Changing a minibinder against a Jiangella YbjN domain protein

A helix-borne tryptophan is the most distinctive residue of this site on the target, a YbjN domain-containing protein from Jiangella. The site also includes an exposed strand, a helix carrying a phenylalanine, and several acidic side chains. Every structure and outcome here is computed, and none comes from a measurement.

Target sequence: MTPEQQRTLDEIIAVYRRAAPAGWLRIVCRWECELEDDGEPARAMAHVLIVDDGGTLTQVQFPAPDELTFVLSDFHADLARETSSGQLSVDLLIDHDTHDLTLTEESSKMLHGDWQDSRERVHQYLDRHRDELAALAGQ

Starting minibinder, 84 residues: GDDEEVTIRVRLDRDPDEDGIATVDIVIRRTTDDGEPTLSFRVRFRPNPDGSFEPVNAPPESPSYRILRQNYPEIADRLRELLR

The predicted pose of the binder on its target:
């Protein structure tokens, strides 16, 4: 990523953090993009947020903040244009002080109606990572 | 819940070109408990004199064309407002 792309990512993360409700522990983001034949992006996104409410972990659906409505499309499409296939997945974990970003050149399952992978990665995140999240909450 | 609440947001990405073709960003948010993804795509449209819109280079099996067809009446209303 270029320095400008990194600054844009940092701003995106800051907006997610400000939009998150009290008690949030981790925001889990999955974004998928395919550039179509005319070079324009088609994208799909899924998000959840993990909350620590008095020692009880819960998971809620967390849509992208409204002010990012088009910024995410521009950012993701620019990254996808740097791939040979024009196909790029983003897995992003946002914590209070850190984040973990993984970029994978692959076709989108969500855009083609296969949502099982995103359900496992995102919507089942708490169930699949409960011990890690409990340790994080105990810090 | 199986009830779906759909929000469509539209932005003009580029002014119409010499052939009158506009490039438009469309974001469709679905508010469901099922975890259906939020969809986003950029489409090119040719406005017709009768106020309708014709997508350009949108193959029938592409994800953007499928989504466009599913939501066309509302998308067209938003485009008419945007482009006058």
């Amino acid at each position: 990523m270029t320095p400008e792309q990194q600054r844009t990512l940092d701003e995106i993360i800051a907006v997610y953090r400000r939009a998150a409700p009290a008690g949030w522990l981790r925001i889990v983001c999955r974004w998928e993009c395919e550039l179509e034949d005319d070079g324009e992006p088609a994208r799909a996104m899924a998000h959840v947020l993990i909350v620590d409410d008095g020692g009880t972990l819960t998971q809620v659906q967390f849509p992208a903040p409204d002010e990012l409505t088009f910024v995410l499309s521009d950012f993701h499409a620019d990254l996808a244009r740097e791939t040979s296939s024009g196909q790029l997945s983003v897995d992003l974990l946002i914590d209070h002080d850190t984040h973990d970003l993984t970029l994978t050149e692959e076709s989108s399952k969500m855009l083609h109606g296969d949502w099982q992978d995103s359900r496992e990665r995102v919507h089942q995140y708490l169930d699949r990572h409960r011990d890690e999240l409990a340790a994080l909450a105990g810090q | 819940g199986d009830d779906e609440e759909v929000t469509i947001r539209v932005r003009l990405d580029r002014d119409p070109d010499e052939d009158g073709i506009a490039t438009v960003d469309i974001v469709i948010r679905r508010t469901t408990d099922d975890g259906e993804p939020t969809l986003s795509f950029r489409v090119r449209f040719r406005p017709n004199p009768d106020g309708s819109f014709e997508p350009v280079n949108a193959p029938p099996e592409s994800p953007s064309y499928r989504i466009l067809r599913q939501n066309y009446p509302e998308i067209a209303d938003r485009l008419r407002e945007l482009l006058r």

The binder's third strand pairs with the backbone of target P41, R43 and M45. Its first two strands face target T69 and F70, and a loop rests against the tryptophan, target W115. Each variant is made from the best design so far, called the incumbent, and compared with it. Residues are the binder's unless marked as the target's.

1. Q: What does R9→N do in the first strand? A: Predicted binding is about the same, and the starting design stays. Arginine forms a salt bridge with target D66 and lies against target T69, whereas the shorter asparagine finds no lasting partner. Those contacts appear dispensable here.

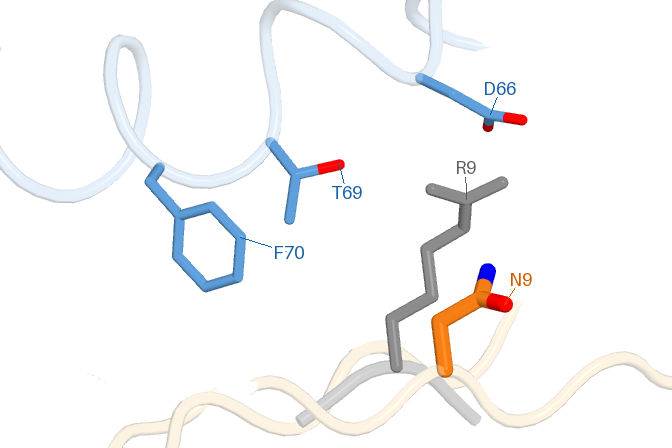
R9→N near target D66, T69 and F70, with the old side chain gray, the new one orange and target residues blue. Throughout, dashed lines are the polar contacts of just the one model drawn; some don't hold up in repeat predictions, and the text doesn't count them.

2. Q: How does R42→Q, in the third strand, fare? A: Predicted affinity falls, and the change is dropped. Glutamine keeps the backbone hydrogen bond with target P41 but loses arginine's salt bridges to target E40 and D74. Positive charge probably suits this acidic patch, despite target R81 nearby.

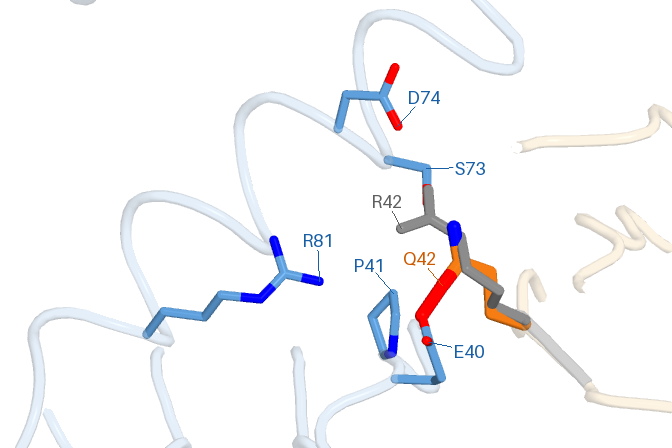
R42→Q among target E40, P41, D74 and R81.

3. Q: What follows from R14→I in the first strand? A: The predicted effect is strongly negative, so the incumbent stands. Arginine pairs with target E40, while the isoleucine variant cannot be placed reliably on the target. Losing that charge pair may contribute, but the cause is uncertain.

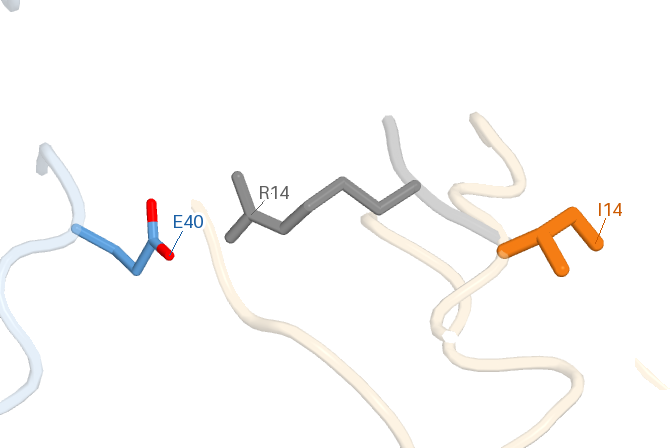
R14→I near target E40, with the variant laid onto the earlier design's pose.

4. Q: Does the loop change D33→A matter? A: The predicted effect is neutral, and it is not kept. Aspartate has no stable contact with the target and alanine only grazes target Q61, so little seems to be at stake.

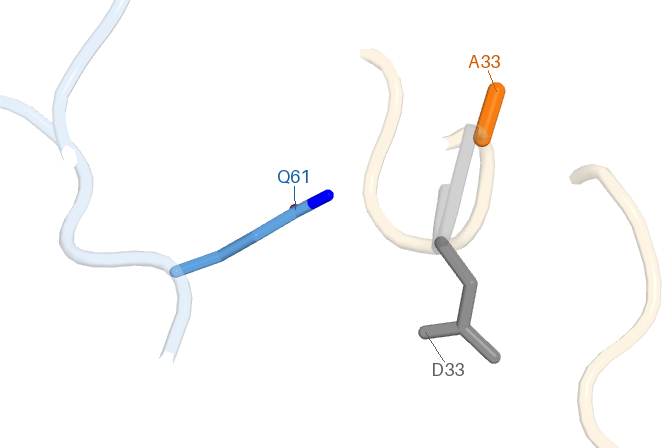
D33→A beside target Q61.

5. Q: What happens with G35→E in the same loop? A: Predicted affinity rises, and this variant becomes the incumbent. Glycine offers a backbone hydrogen bond to target H123. Glutamate instead lies against target R119 and H123 and forms a salt bridge with that arginine. A polar side chain reaching this helix plausibly supplies the gain, even as R29 loses its bridge to target D66.

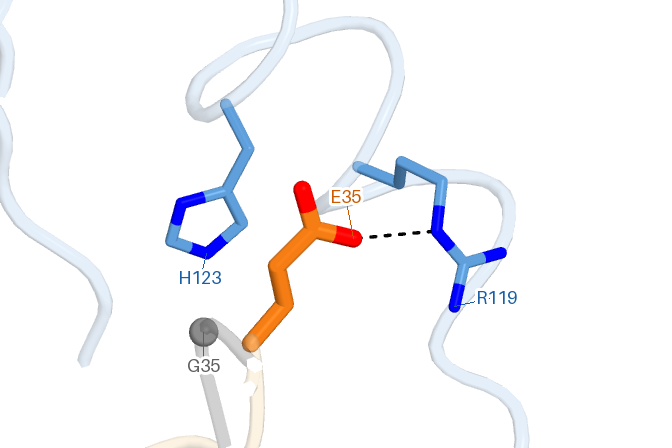
G35→E with target R119 and H123.

6. Q: How does R11→I, in the first strand, compare? A: It is level with the incumbent by the score and is not adopted. Arginine rests on target F70, and isoleucine touches target T69 as well. A branched hydrocarbon can apparently stand in for arginine's nonpolar stem.

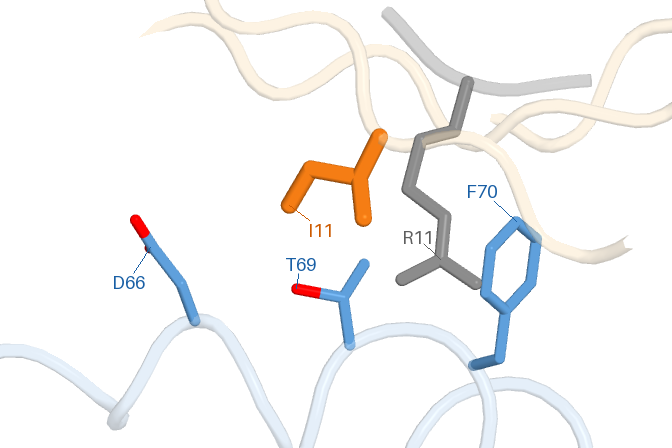
R11→I facing target D66, T69 and F70.

7. Q: What is the effect of R29→H in the second strand? A: Predicted affinity holds steady, and R29 stays. Arginine leans on target P63, while histidine makes no persistent contact, which suggests that this packing contributes little.

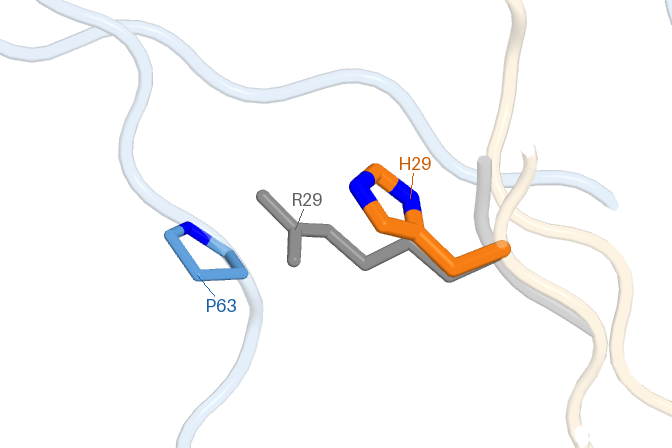
R29→H near target P63.

8. Q: What does E35→H do in the loop? A: Predicted binding is essentially unchanged, so glutamate remains. Histidine lacks the salt bridge but still sits against target R119 and H123. A negative charge therefore seems optional if a polar side chain covers the same surface.

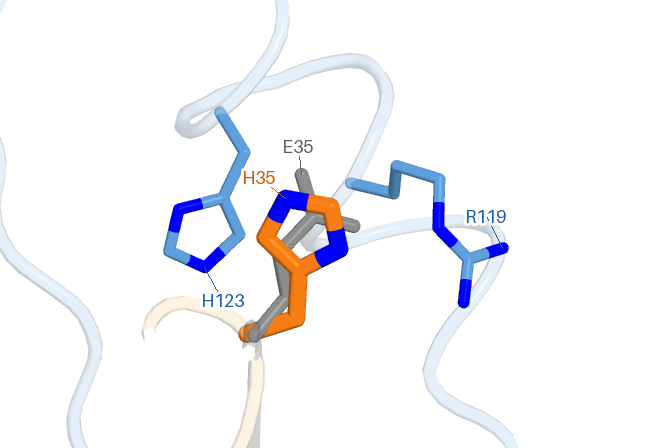
E35→H beside target R119 and H123.

9. Q: How does the design respond to R44→N in the third strand? A: The change is computed to be neutral and is left behind. In this incumbent, arginine only brushes target D38 and E40, and asparagine brushes the latter, so there is probably little to lose.

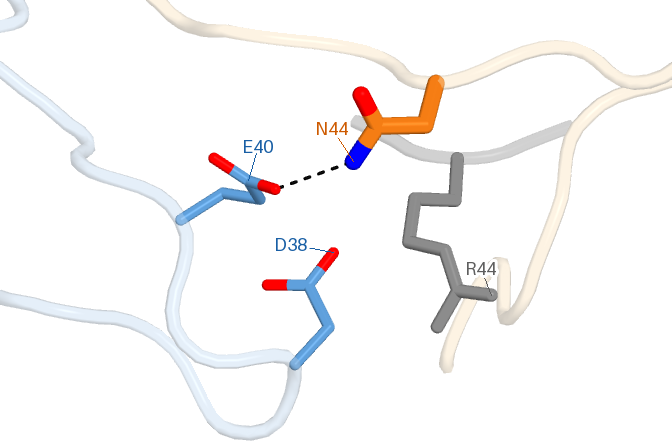
R44→N near target D38 and E40.

10. Q: What comes of D25→M in the second strand? A: Predicted binding is stronger, and M25 joins E35 in the incumbent. Aspartate touches target F70, whereas methionine spreads over target T69 and F70. A flexible nonpolar chain likely suits the aromatic ring better than a carboxylate does. R11 also gains hydrogen bonds to target T69 and the backbone of target D66, which may help.

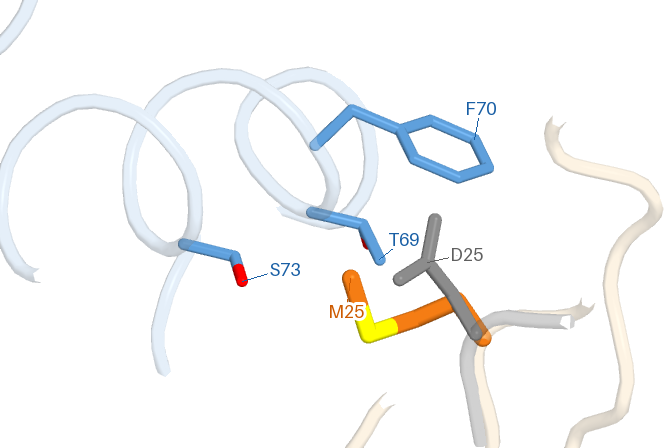
D25→M facing target T69, F70 and S73.

11. Q: What happens when E36→Q in the loop accompanies R42→Q and R44→M in the third strand? A: Predicted binding is much weaker, and none is kept. Position 36 stays against target W115. Q42 pairs with the backbone of target P41 but gives up a salt bridge to target D74 and a hydrogen bond to target S73. M44 touches target E40 in place of arginine's bridge to target D38. Removing positive charge from this acidic region is a likely cause, though the changes' shares cannot be separated.

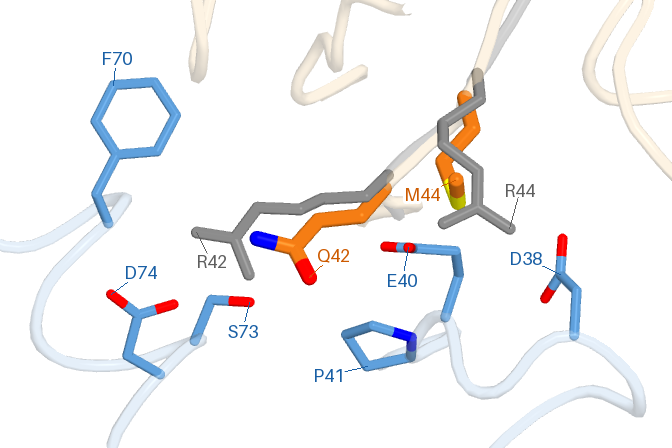
R42→Q and R44→M among target D38, E40, S73 and D74.

12. Q: How does T38→Y, in the third strand, turn out? A: It is computed to be unfavorable, so threonine stays. Tyrosine preserves the backbone pairing and packing with target M45 and also reaches target P63. Elsewhere, R11 loses its hydrogen bonds to target D66 and T69. The bulky ring may shift how the sheet sits, offsetting the added contact.

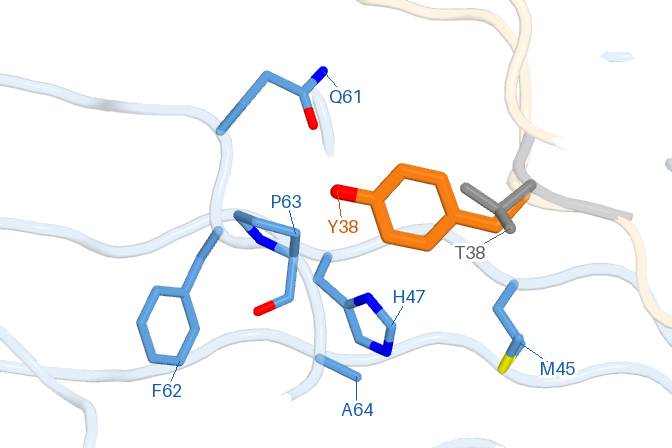
T38→Y near target M45, Q61 and P63.

13. Q: What is the joint effect of E35→Q in the loop, R42→E in the third strand and S64→K in the first helix? A: The predicted effect is negative, and the incumbent holds. Q35 replaces the salt bridge to target R119 with a hydrogen bond. E42 brings negative charge close to target E40 and D74, and K64 touches target E36 without serine's hydrogen bonds. Repulsion at position 42 is plausible, but any of these changes could contribute.

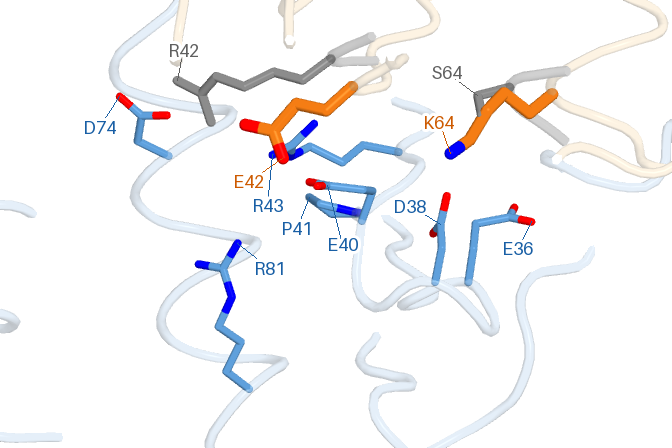
R42→E and S64→K with target E36, E40, P41 and D74.

14. Q: What do the loop changes D34→L, P37→Y and P59→K do together? A: Predicted affinity hardly moves, and none is carried forward. L34 loses a backbone hydrogen bond to target Q61. Y37 trades target M110 for target A46 while staying on target W115, and K59 adds a salt bridge to target D37. Gains and losses may cancel, or each may be small.

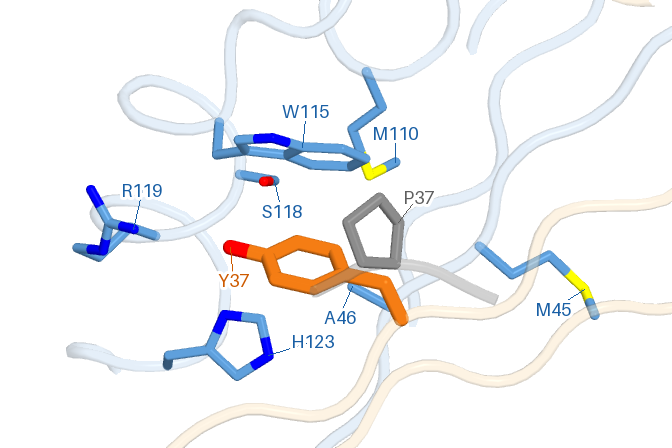
P37→Y among target A46, M110 and W115.

15. Q: Where does the loop change E35→L leave the design? A: The variant is inferior by the score and is set aside. Leucine keeps contact with target H123 but loses both packing and charge pairing with target R119. Since histidine is tolerated without a salt bridge, losing touch with that arginine altogether may be what matters. Polar contacts from R9 and R11 to target D66 also disappear.

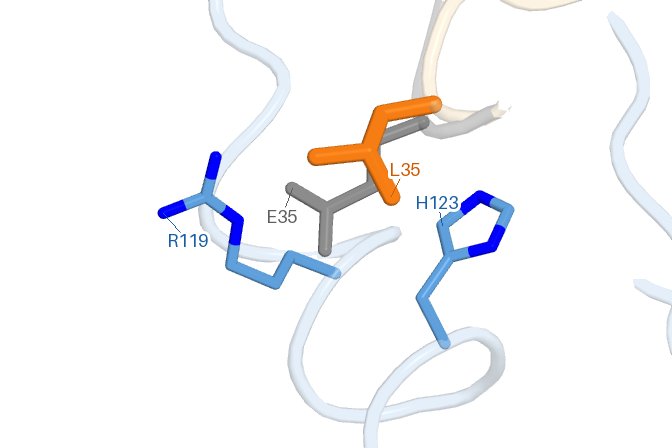
E35→L beside target R119 and H123.

16. Q: What results from F41→W in the third strand, with E36→V and N57→G in loops? A: The predicted effect is positive, and all three enter the incumbent. V36 rests on target W115 and W41 on target A42, just as their predecessors do, while position 57 has no regular partner before or after. Elsewhere, R11 exchanges its hydrogen bonds for a salt bridge with target D74. The contacts do not clearly explain the gain, and no single change can be credited.

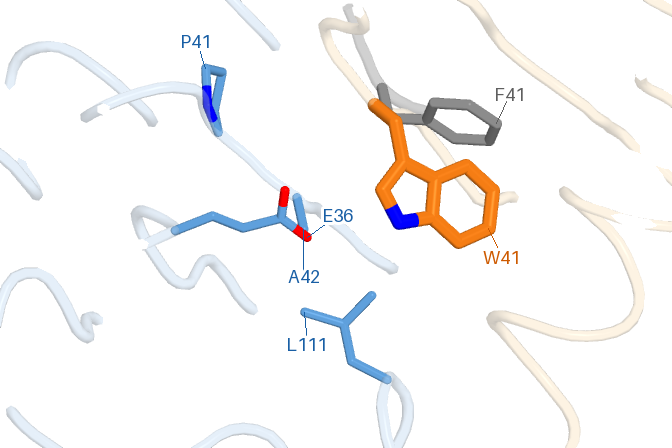
F41→W near target E36, P41, A42 and L111.

17. Q: What does R42→Q do in the third strand of this incumbent? A: Predicted binding is weaker, and arginine is retained. Glutamine keeps the backbone pairing with target P41 and hydrogen-bonds to target E40 and S73, but the salt bridge with target E40 is gone. Neutral hydrogen bonds seem an incomplete substitute for the charge.

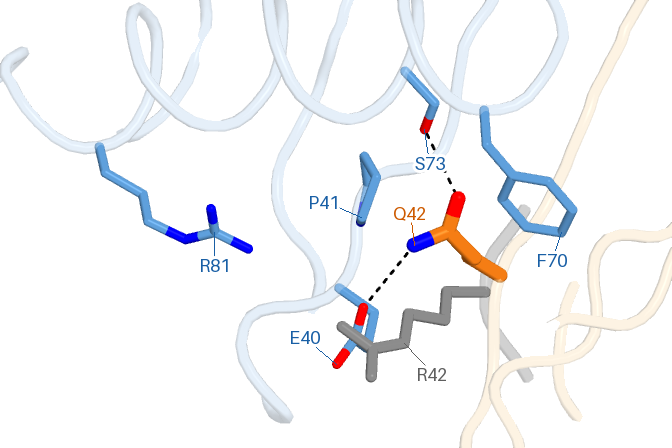
R42→Q with target E40, P41, S73 and R81.

18. Q: How does Y65→H, in the first helix, fare? A: Predicted affinity falls, so tyrosine stays. Either ring lies against target E36 and hydrogen-bonds to it, so the direct contacts leave the result unexplained. Nearby S62 loses its hold on target L111 and H112, which may play a part.

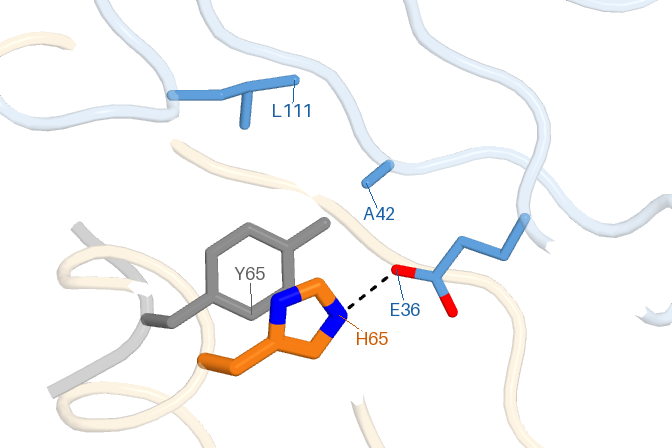
Y65→H near target E36, A42 and L111.

The best design overall is variant 16, which is far superior to the start by the score and has a confidently predicted interface. It carries D25→M, G35→E, E36→V, F41→W and N57→G.

Final sequence: GDDEEVTIRVRLDRDPDEDGIATVMIVIRRTTDDEVPTLSWRVRFRPNPDGSFEPVGAPPESPSYRILRQNYPEIADRLRELLR

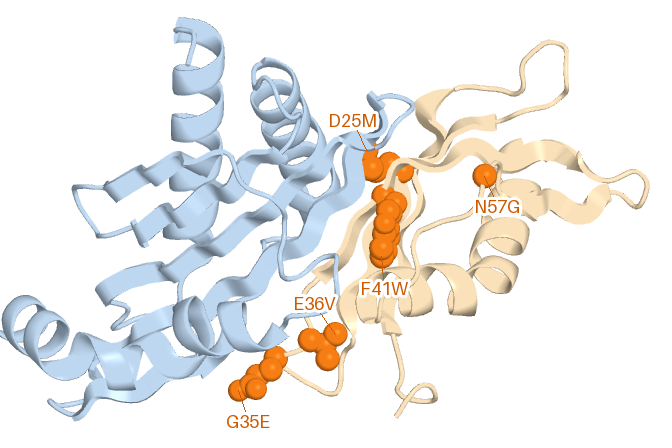
The whole final complex, with the target pale blue, the binder pale orange and side chains that differ from the start as orange spheres.

What does this target want from a binder? The predictions favor a strand whose positions 38, 40 and 42 pair with the backbone of target M45, R43 and P41, with arginine at 42 facing the acidic patch around target E40. They favor methionine over aspartate at 25, packed with V27 against target F70. At 35 they favor a polar side chain that reaches target R119 and H123, with glutamate and histidine doing about equally well.

In the final model, V36, P37, P63 and I67 surround target W115 with nonpolar surface, W41 covers target A42, and Y65 engages target E36. The support for V36, W41 and G57 applies only to the group. Positions 9, 11, 29, 33 and 44 tolerate the single changes tried.

The predictions argue against removing or reversing the charge at 42, and against isoleucine at 14, leucine at 35, tyrosine at 38 and histidine at 65.